User: The target is a 4'-phosphopantetheinyl transferase family protein from Ferrimonas.

Target sequence: MGLAEFSAPLNTKKLKEQQRDAVKALFGELNSDGELPDTWCHTPSGQPRFLDSDWRISISHTGQFVAVALCLNTAIGVDIQLEKNNKLHQYAEYLKWPKDQLFPRWCLYEATFKATQDITPDLIKKIGEINIPSNSDPFLCLDSWALCWSPVTGVSASLVCGDSLLKPSICTNLKFRPL

Starting nanobody, numbered sequentially along the chain: QVQLVESGGGPVEAGGSLRLSCAASGRTDSIYYMAWFRQAPGKEREFLSVLQWADGKASIADSVKGRFTMSRDPAKITVYLQMNGLKPEDTAVYYCAALRSPSPPGLVIFLGEGDWGQGTQVTVSS

Predicted structure:
């Protein structure tokens, strides 16, 4: 799993283009040994996947940050979120989540959705009941392994592996990688 | 905006079947999910099913699993709710909703956000 920051965008259209370029650059660094496919496509629902490979990929971006997560033979989900997202603050009272856990739980919800493809409405309620470790230790989340951490001040990140047999070493060895 | 028109409601005897339709128009290229809800008099709106538009994958609420199914016709931009083994407890106004966000549908469905139809009445007599 890799994480990168890029220069501030001038506008929304330029931001999306910069995010795509940063994701490609980050993937190129992760694929420096050439063991991964050259590129990915998207499913009909818009999720990244590799054709003809057992590798799984998940991508997230927020503001000037991008994340790419990779796993062999199991589904994976990653989400990163700027903690200044006003939409989530508007929902805080409805969710009744602890305010210091709003963004970690939201990232966990999004990452869990990406890993499991669970479109049921009950998923967000189940995520609200999970005990997220304050020390960034890996934990079980609905039969999946999960990691919640802050890669830099003001950014929340979550990683979920769709197979509960995946070991925490993938989650605990990740380091922030600025561009 | 997406405009939604439900149809196919009406009176039905217990044990009977109905097929509800919901036709979408307007900015239908923005639809990520379609959903069915119902609301009985004096009760809160109840989630029944959600469908991911891109691939037609659907999820059905446990309360109606085995009796109700959700499907789509992408050419007509229409979703259906097939209701079998109807009971008097199924009497309600049935609503269709369109969700215009790629985010997981749970928060948006839970908050009642999205575009909503006017509803169609289903009345199940004993």
């Amino acid at each position: 799993m890799g994480l990168a920051e890029f220069s501030a965008p001038l506008n929304t259209k330029k931001l999306k283009e910069q995010q795509r370029d940063a994701v490609k650059a980050l993937f190129g660094e992760l694929n420096s040994d050439g063991e991964l496919p050259d590129t990915w496509c998207h499913t009909p629902s818009g999720q990244p996947r590799f054709l003809d490979s057992d590798w799984r990929i998940s991508i997230s971006h927020t503001g000037q940050f991008v994340a790419v997560a990779l796993c062999l033979n199991t589904a994976i989900g990653v989400d990163i979120q700027l903690e200044k997202n006003n939409k989530l603050h508007q929902y805080a009272e409805y969710l009744k989540w602890p305010k210091d856990q709003l963004f970690p739980r939201w990232c966990l919800y999004e990452a869990t959705f990406k890993a499991t493809q669970d479109i049921t409405p009950d998923l967000i309620k189940k995520i609200g009941e999970i005990n997220i470790p304050s020390n960034s230790d890996p934990f079980l989340c609905l039969d999946s392994w999960a990691l919640c951490w802050s890669p830099v001040t003001g950014v929340s990140a979550s990683l979920v592996c769709g197979d509960s047999l995946l070991k925490p070493s993938i989650c605990t060895n990740l380091k922030f990688r600025p561009l | 905006q997406v405009q939604l028109v439900e149809s196919g409601g009406g009176p039905v005897e217990a044990g009977g079947s109905l097929r509800l339709s919901c036709a979408a128009s307007g900015r239908t290229d923005s639809i990520y999910y379609m959903a069915w809800f119902r609301q009985a008099p004096g009760k809160e709106r109840e989630f029944l099913s959600v469908l991911q538009w891109a691939d037609g994958k659907a999820s059905i609420a446990d309360s109606v699993k085995g009796r109700f199914t959700m499907s789509r016709d992408p050419a007509k931009i229409t979703v259906y709710l097939q209701m079998n083994g109807l009971k008097p407890e199924d009497t309600a106004v049935y609503y269709c909703a369109a969700l215009r966000s790629p985010s997981p549908p749970g928060l948006v469905i839970f908050l009642g956000e999205g575009d909503w139809g006017q509803g169609t009445q289903v009345t199940v007599s004993s």

Model: All structures and binding outcomes here are computed predictions, not measurements.

User: What does P102Y+L107Y do in the binder's CDR3?

Model: It ranks lower than the starting design. In the parent, L107 nestles among target Y91, L95, W106 and I124, while P102 only grazes target F113. The variant cannot be placed reliably, so contacts offer no explanation, and neither tyrosine can be blamed alone.

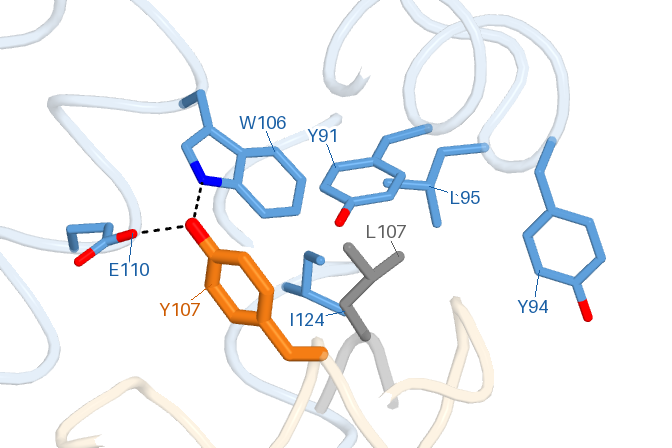
L107Y near target Y91, L95, W106 and I124, with the old side chain gray, the new one orange and target residues blue. Dashes in these pictures mark polar contacts in a single prediction; the description keeps to bonds found in a majority of the models.

User: How about A54I+K57R in CDR2?

Model: The calculation disfavors it. Isoleucine lies against target P44 and S45, just as alanine does. Arginine keeps the positive charge but loses lysine's hydrogen bond to the backbone of target Q117, which may contribute to the drop.

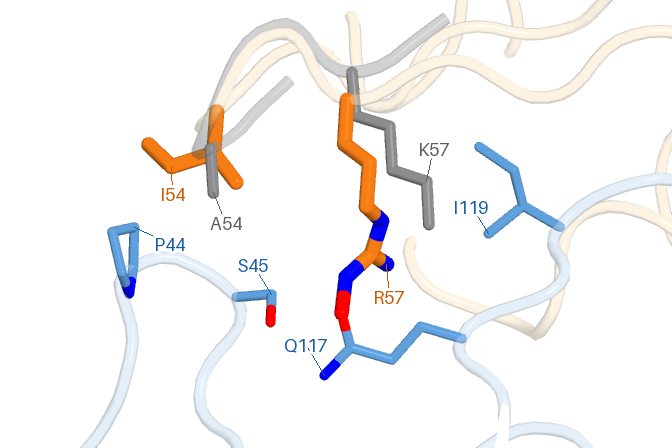
A54I+K57R with target P44, S45, Q117 and I119.

User: And A54E+S103T?

Model: By the model, this is less likely to bind. Glutamate at 54 keeps target P44 but loses S45, and threonine at 103 in CDR3 makes only glancing contact. Binder K57 also loses its hydrogen bond, and binder L107 leaves target L95, so the cost may be spread across the interface.

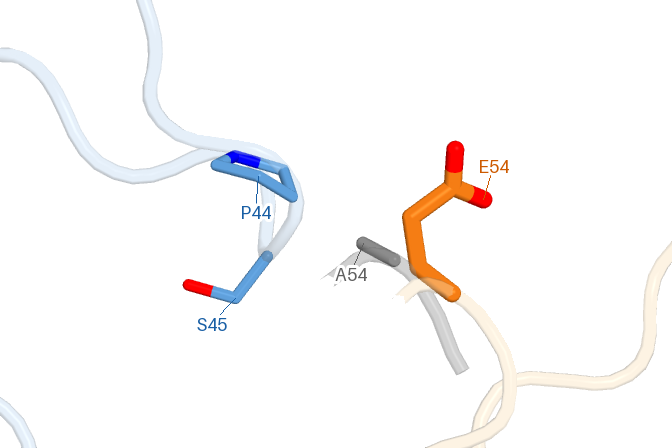
A54E beside target P44 and S45.

User: What happens with P104G+G112L in CDR3?

Model: It ranks higher and becomes the parent. Proline at 104 rests on target Y109, E110 and F113, whereas glycine forms a backbone hydrogen bond to E110. Unlike proline, glycine has a backbone NH and can bend freely. Leucine gives position 112, previously without a lasting contact, a hold on target Q90 and Y91.

The pose also shifts: binder V108 gains target Y94, K57 gains target I119 and S59 gains target T120, while binder L107 and A54 lose contacts. Either substitution could be responsible.

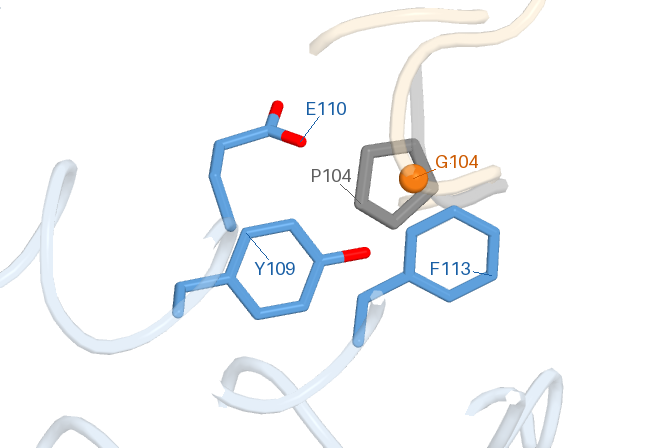
P104G with target Y109, E110 and F113.

User: From that parent, what about Y33P+P102M?

Model: It ranks far lower. Position 33 in CDR1 loses its light contact with target S45, F113 and I119, and binder K57 loses its hydrogen bond. Methionine at 102 reaches target G46. These changes seem modest for such a fall; proline may strain the binder's backbone at 33.

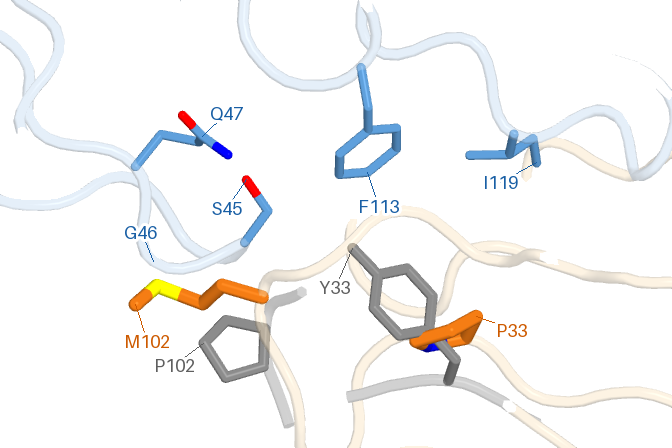
Y33P+P102M near target S45, G46, Q47, F113 and I119.

User: How does V50P+E113F fare?

Model: The calculation strongly disfavors it. In the parent, V50 in CDR2 touches target I119, and E113 in CDR3 forms a salt bridge with target K87. No dependable pose emerges for the variant. Phenylalanine cannot make that bridge and proline may disturb the strand carrying position 50, but both explanations are inferences.

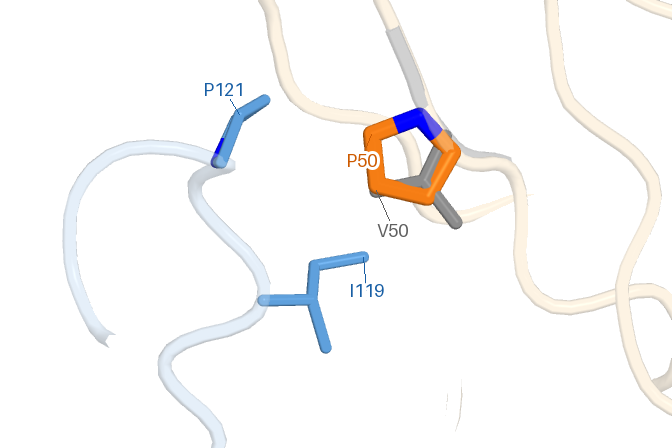
V50P with target I119 and P121.

User: What if CDR3 takes two acids, S103D+I109D?

Model: The ranking is about the same, and the parent stays. Position 103 remains peripheral. Aspartate at 109 still meets target W106, but sits near the like charge of target E110. Binder framework residues E44 and R45 gain contact with target Y94 as binder V108 loses it, so gains and losses may cancel.

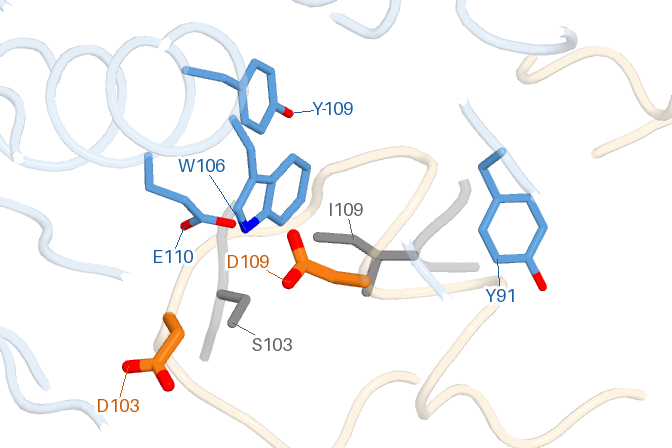
S103D+I109D near target W106, Y109 and E110.

User: And Y33T+P105M?

Model: It ranks about level with the parent and is not kept. Threonine at 33 has no lasting target contact. Methionine at 105 retains proline's packing on target F113 and I119 and adds a backbone hydrogen bond to target Y109. Binder K57 loses its hydrogen bond here too, so that loss does not always bring a lower rank.

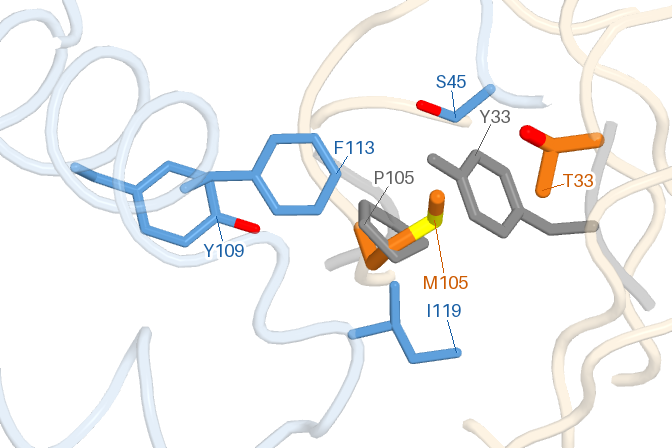
Y33T+P105M with target S45, Y109, F113 and I119.

User: What does A58T+L112K do?

Model: The model sees little difference, so the parent is retained. Either residue at 58 in CDR2 just brushes target I119. Lysine at 112 loses target Q90 but keeps Y91, perhaps because its long hydrocarbon stem can stand in for leucine.

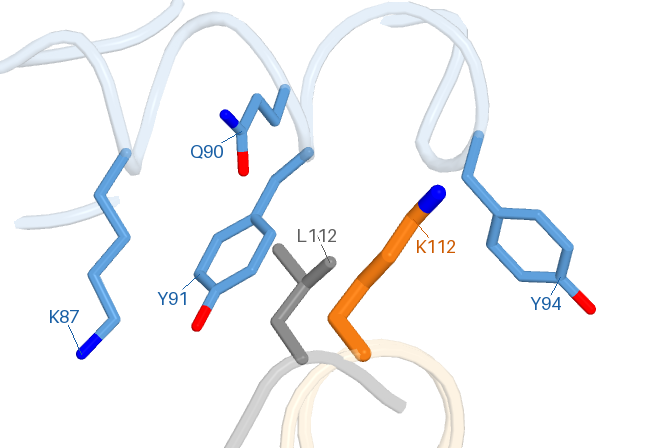
L112K near target K87, Q90, Y91 and Y94.

User: How about S103K+V108M?

Model: The pair is less likely to bind, by the model. Methionine at 108 meets the same target residues as valine: Y91, Y94, L95 and W106. Lysine at 103 only skims the target, even with acidic E110 nearby. The contacts do not explain the decline.

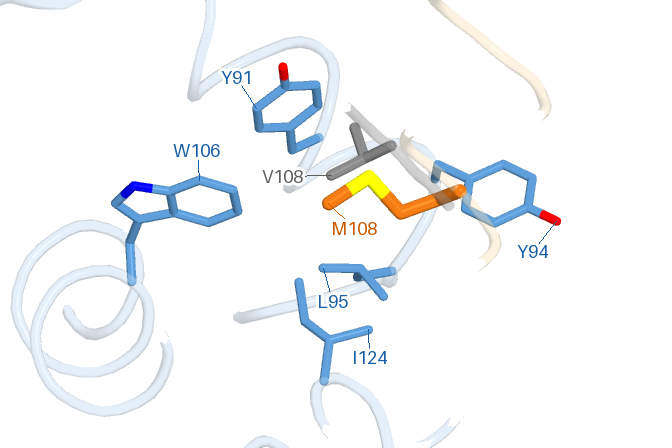
V108M among target Y91, Y94, L95 and W106.

User: What about two aromatics, V50W+P105Y?

Model: This ranks far below the parent. Binder V50 and P105 both lean on target I119, with P105 also against target F113. The variant has no trustworthy pose. Two large rings aimed at the same patch could plausibly crowd it.

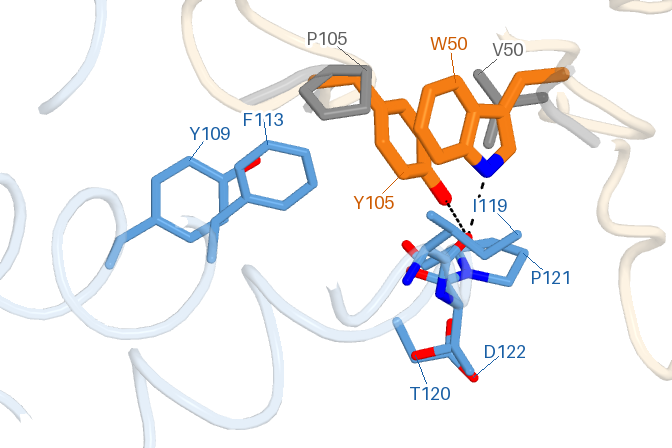
V50W+P105Y near target F113, I119 and P121.

User: And A58P+G104D?

Model: It is heavily disfavored by the calculation. The parent's G104 bonds through its backbone to target E110, so aspartate there could bring two negative charges together. Proline at 58 could also distort CDR2. With no reliable pose, neither idea can be checked.

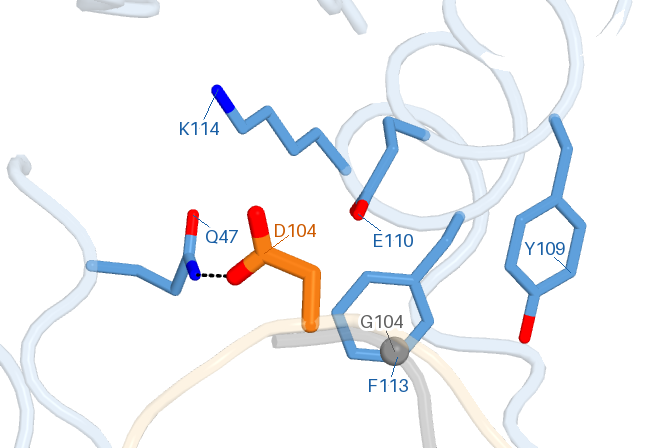
G104D near target Y109, E110 and F113.

User: What comes of Y33L+S103T?

Model: It ranks lower. Threonine at 103 now hydrogen-bonds to target E110, and binder P105 gains a backbone bond to target Y109. However, leucine at 33 makes no sustained contact, binder K57 loses its bond to target Q117, and binder S59 leaves target T120. New hydrogen bonds alone do not ensure a better prediction.

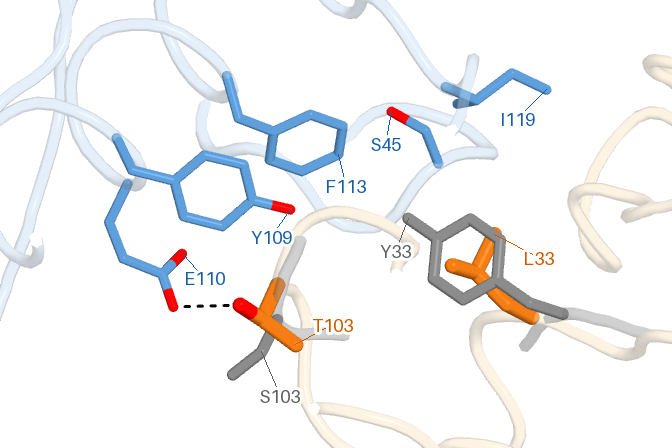
Y33L+S103T with target Y109, E110, F113 and I119.

User: How does L107Y+I109R fare?

Model: By the model, it is far more likely to bind, and it becomes the parent. Leucine at 107 has had no stable target contact since the pose shifted. Tyrosine packs against target Y94 and I124 and hydrogen-bonds to the backbone of Y94, combining a broad ring with a polar tip. Arginine at 109 keeps the contact with target W106, and its charge may suit nearby target E110, though no salt bridge appears.

L107Y also features in the first trial, which ranks lower with a different partner and parent. Its effect may depend on context, and it cannot take sole credit here.

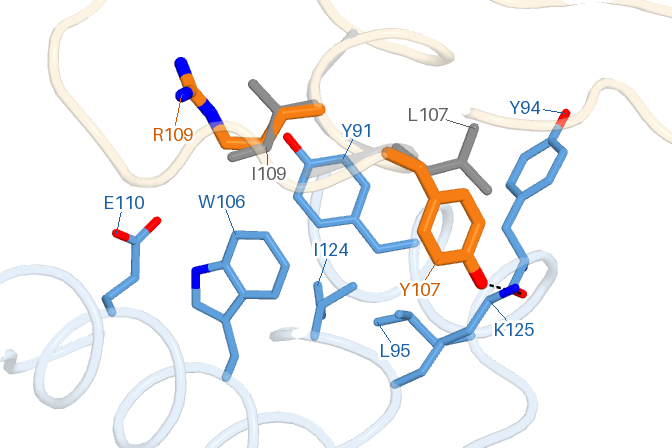
L107Y+I109R with target Y94, W106, E110 and I124.

User: On this parent, what does Y33K+V50E do?

Model: It ranks much lower. The parent's V50 sits against target I119 and P121, and its Y33 lightly touches target F113 and I119. The variant cannot be positioned with confidence. Burying charges against these nonpolar residues would probably be costly.

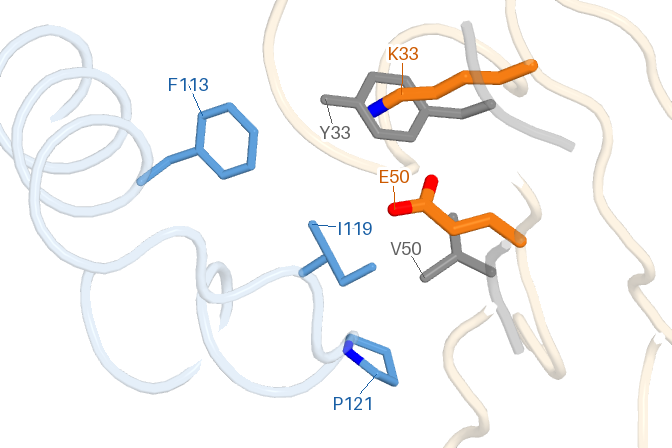
Y33K+V50E near target F113, I119 and P121.

User: And Y33F+G106S?

Model: The calculation favors it, making it the new parent. Phenylalanine at 33 packs on target F113, which tyrosine only grazes; dropping the hydroxyl may suit this nonpolar spot. Serine at 106 keeps glycine's backbone hydrogen bond to target Y109 and adds packing against Y109 and I124. Binder A54 also regains target S45. The two substitutions' contributions cannot be separated.

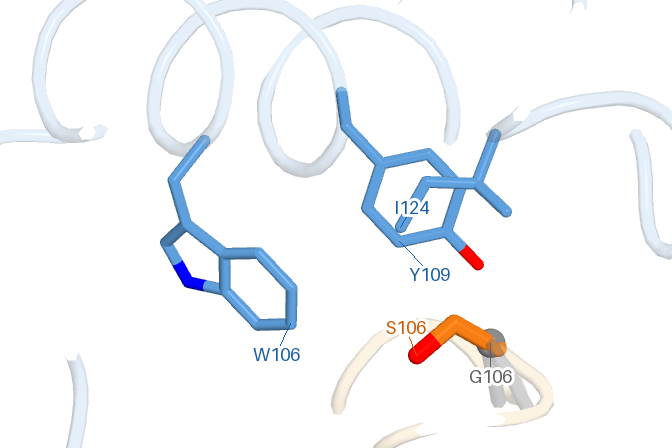
G106S with target W106, Y109 and I124.

User: Which design is best overall?

Model: The one carrying Y33F+P104G+G106S+L107Y+I109R+G112L. It ranks far above the start, and its modelled interface is confident.

Final sequence: QVQLVESGGGPVEAGGSLRLSCAASGRTDSIYFMAWFRQAPGKEREFLSVLQWADGKASIADSVKGRFTMSRDPAKITVYLQMNGLKPEDTAVYYCAALRSPSGPSYVRFLLEGDWGQGTQVTVSS

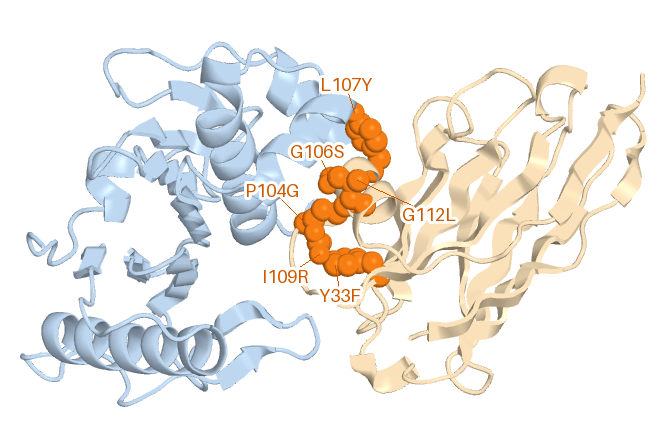
The final complex, with the target pale blue, the binder pale orange and side chains that differ from the start as orange spheres.

User: What does this target want from a binder?

Model: The predictions favor a CDR3 that covers the target's aromatic-rich helices. Binder Y107, V108, R109, L111 and L112 spread over target Y91, Y94, L95, W106 and I124, mainly through rings and hydrocarbon chains, while binder E113 hydrogen-bonds to target Y91. Position 112 appears to tolerate lysine too. Small residues at binder 104 and 106 accompany backbone hydrogen bonds to target E110 and Y109.

A second patch, target F113, I119 and P121, is best matched by nonpolar residues: binder F33, F47, V50 and P105. Alongside it, the favored designs keep binder A54 against target P44 and binder K57 bonded to the backbone of target Q117.

The calculation disfavors every variant that replaces binder V50 or A54, puts proline at 33 or 58, lysine at 33, tyrosine at 105 or aspartate at 104. No variant changing 103 ranks higher. Because all substitutions come in pairs, these cautions apply most firmly to the combinations tried.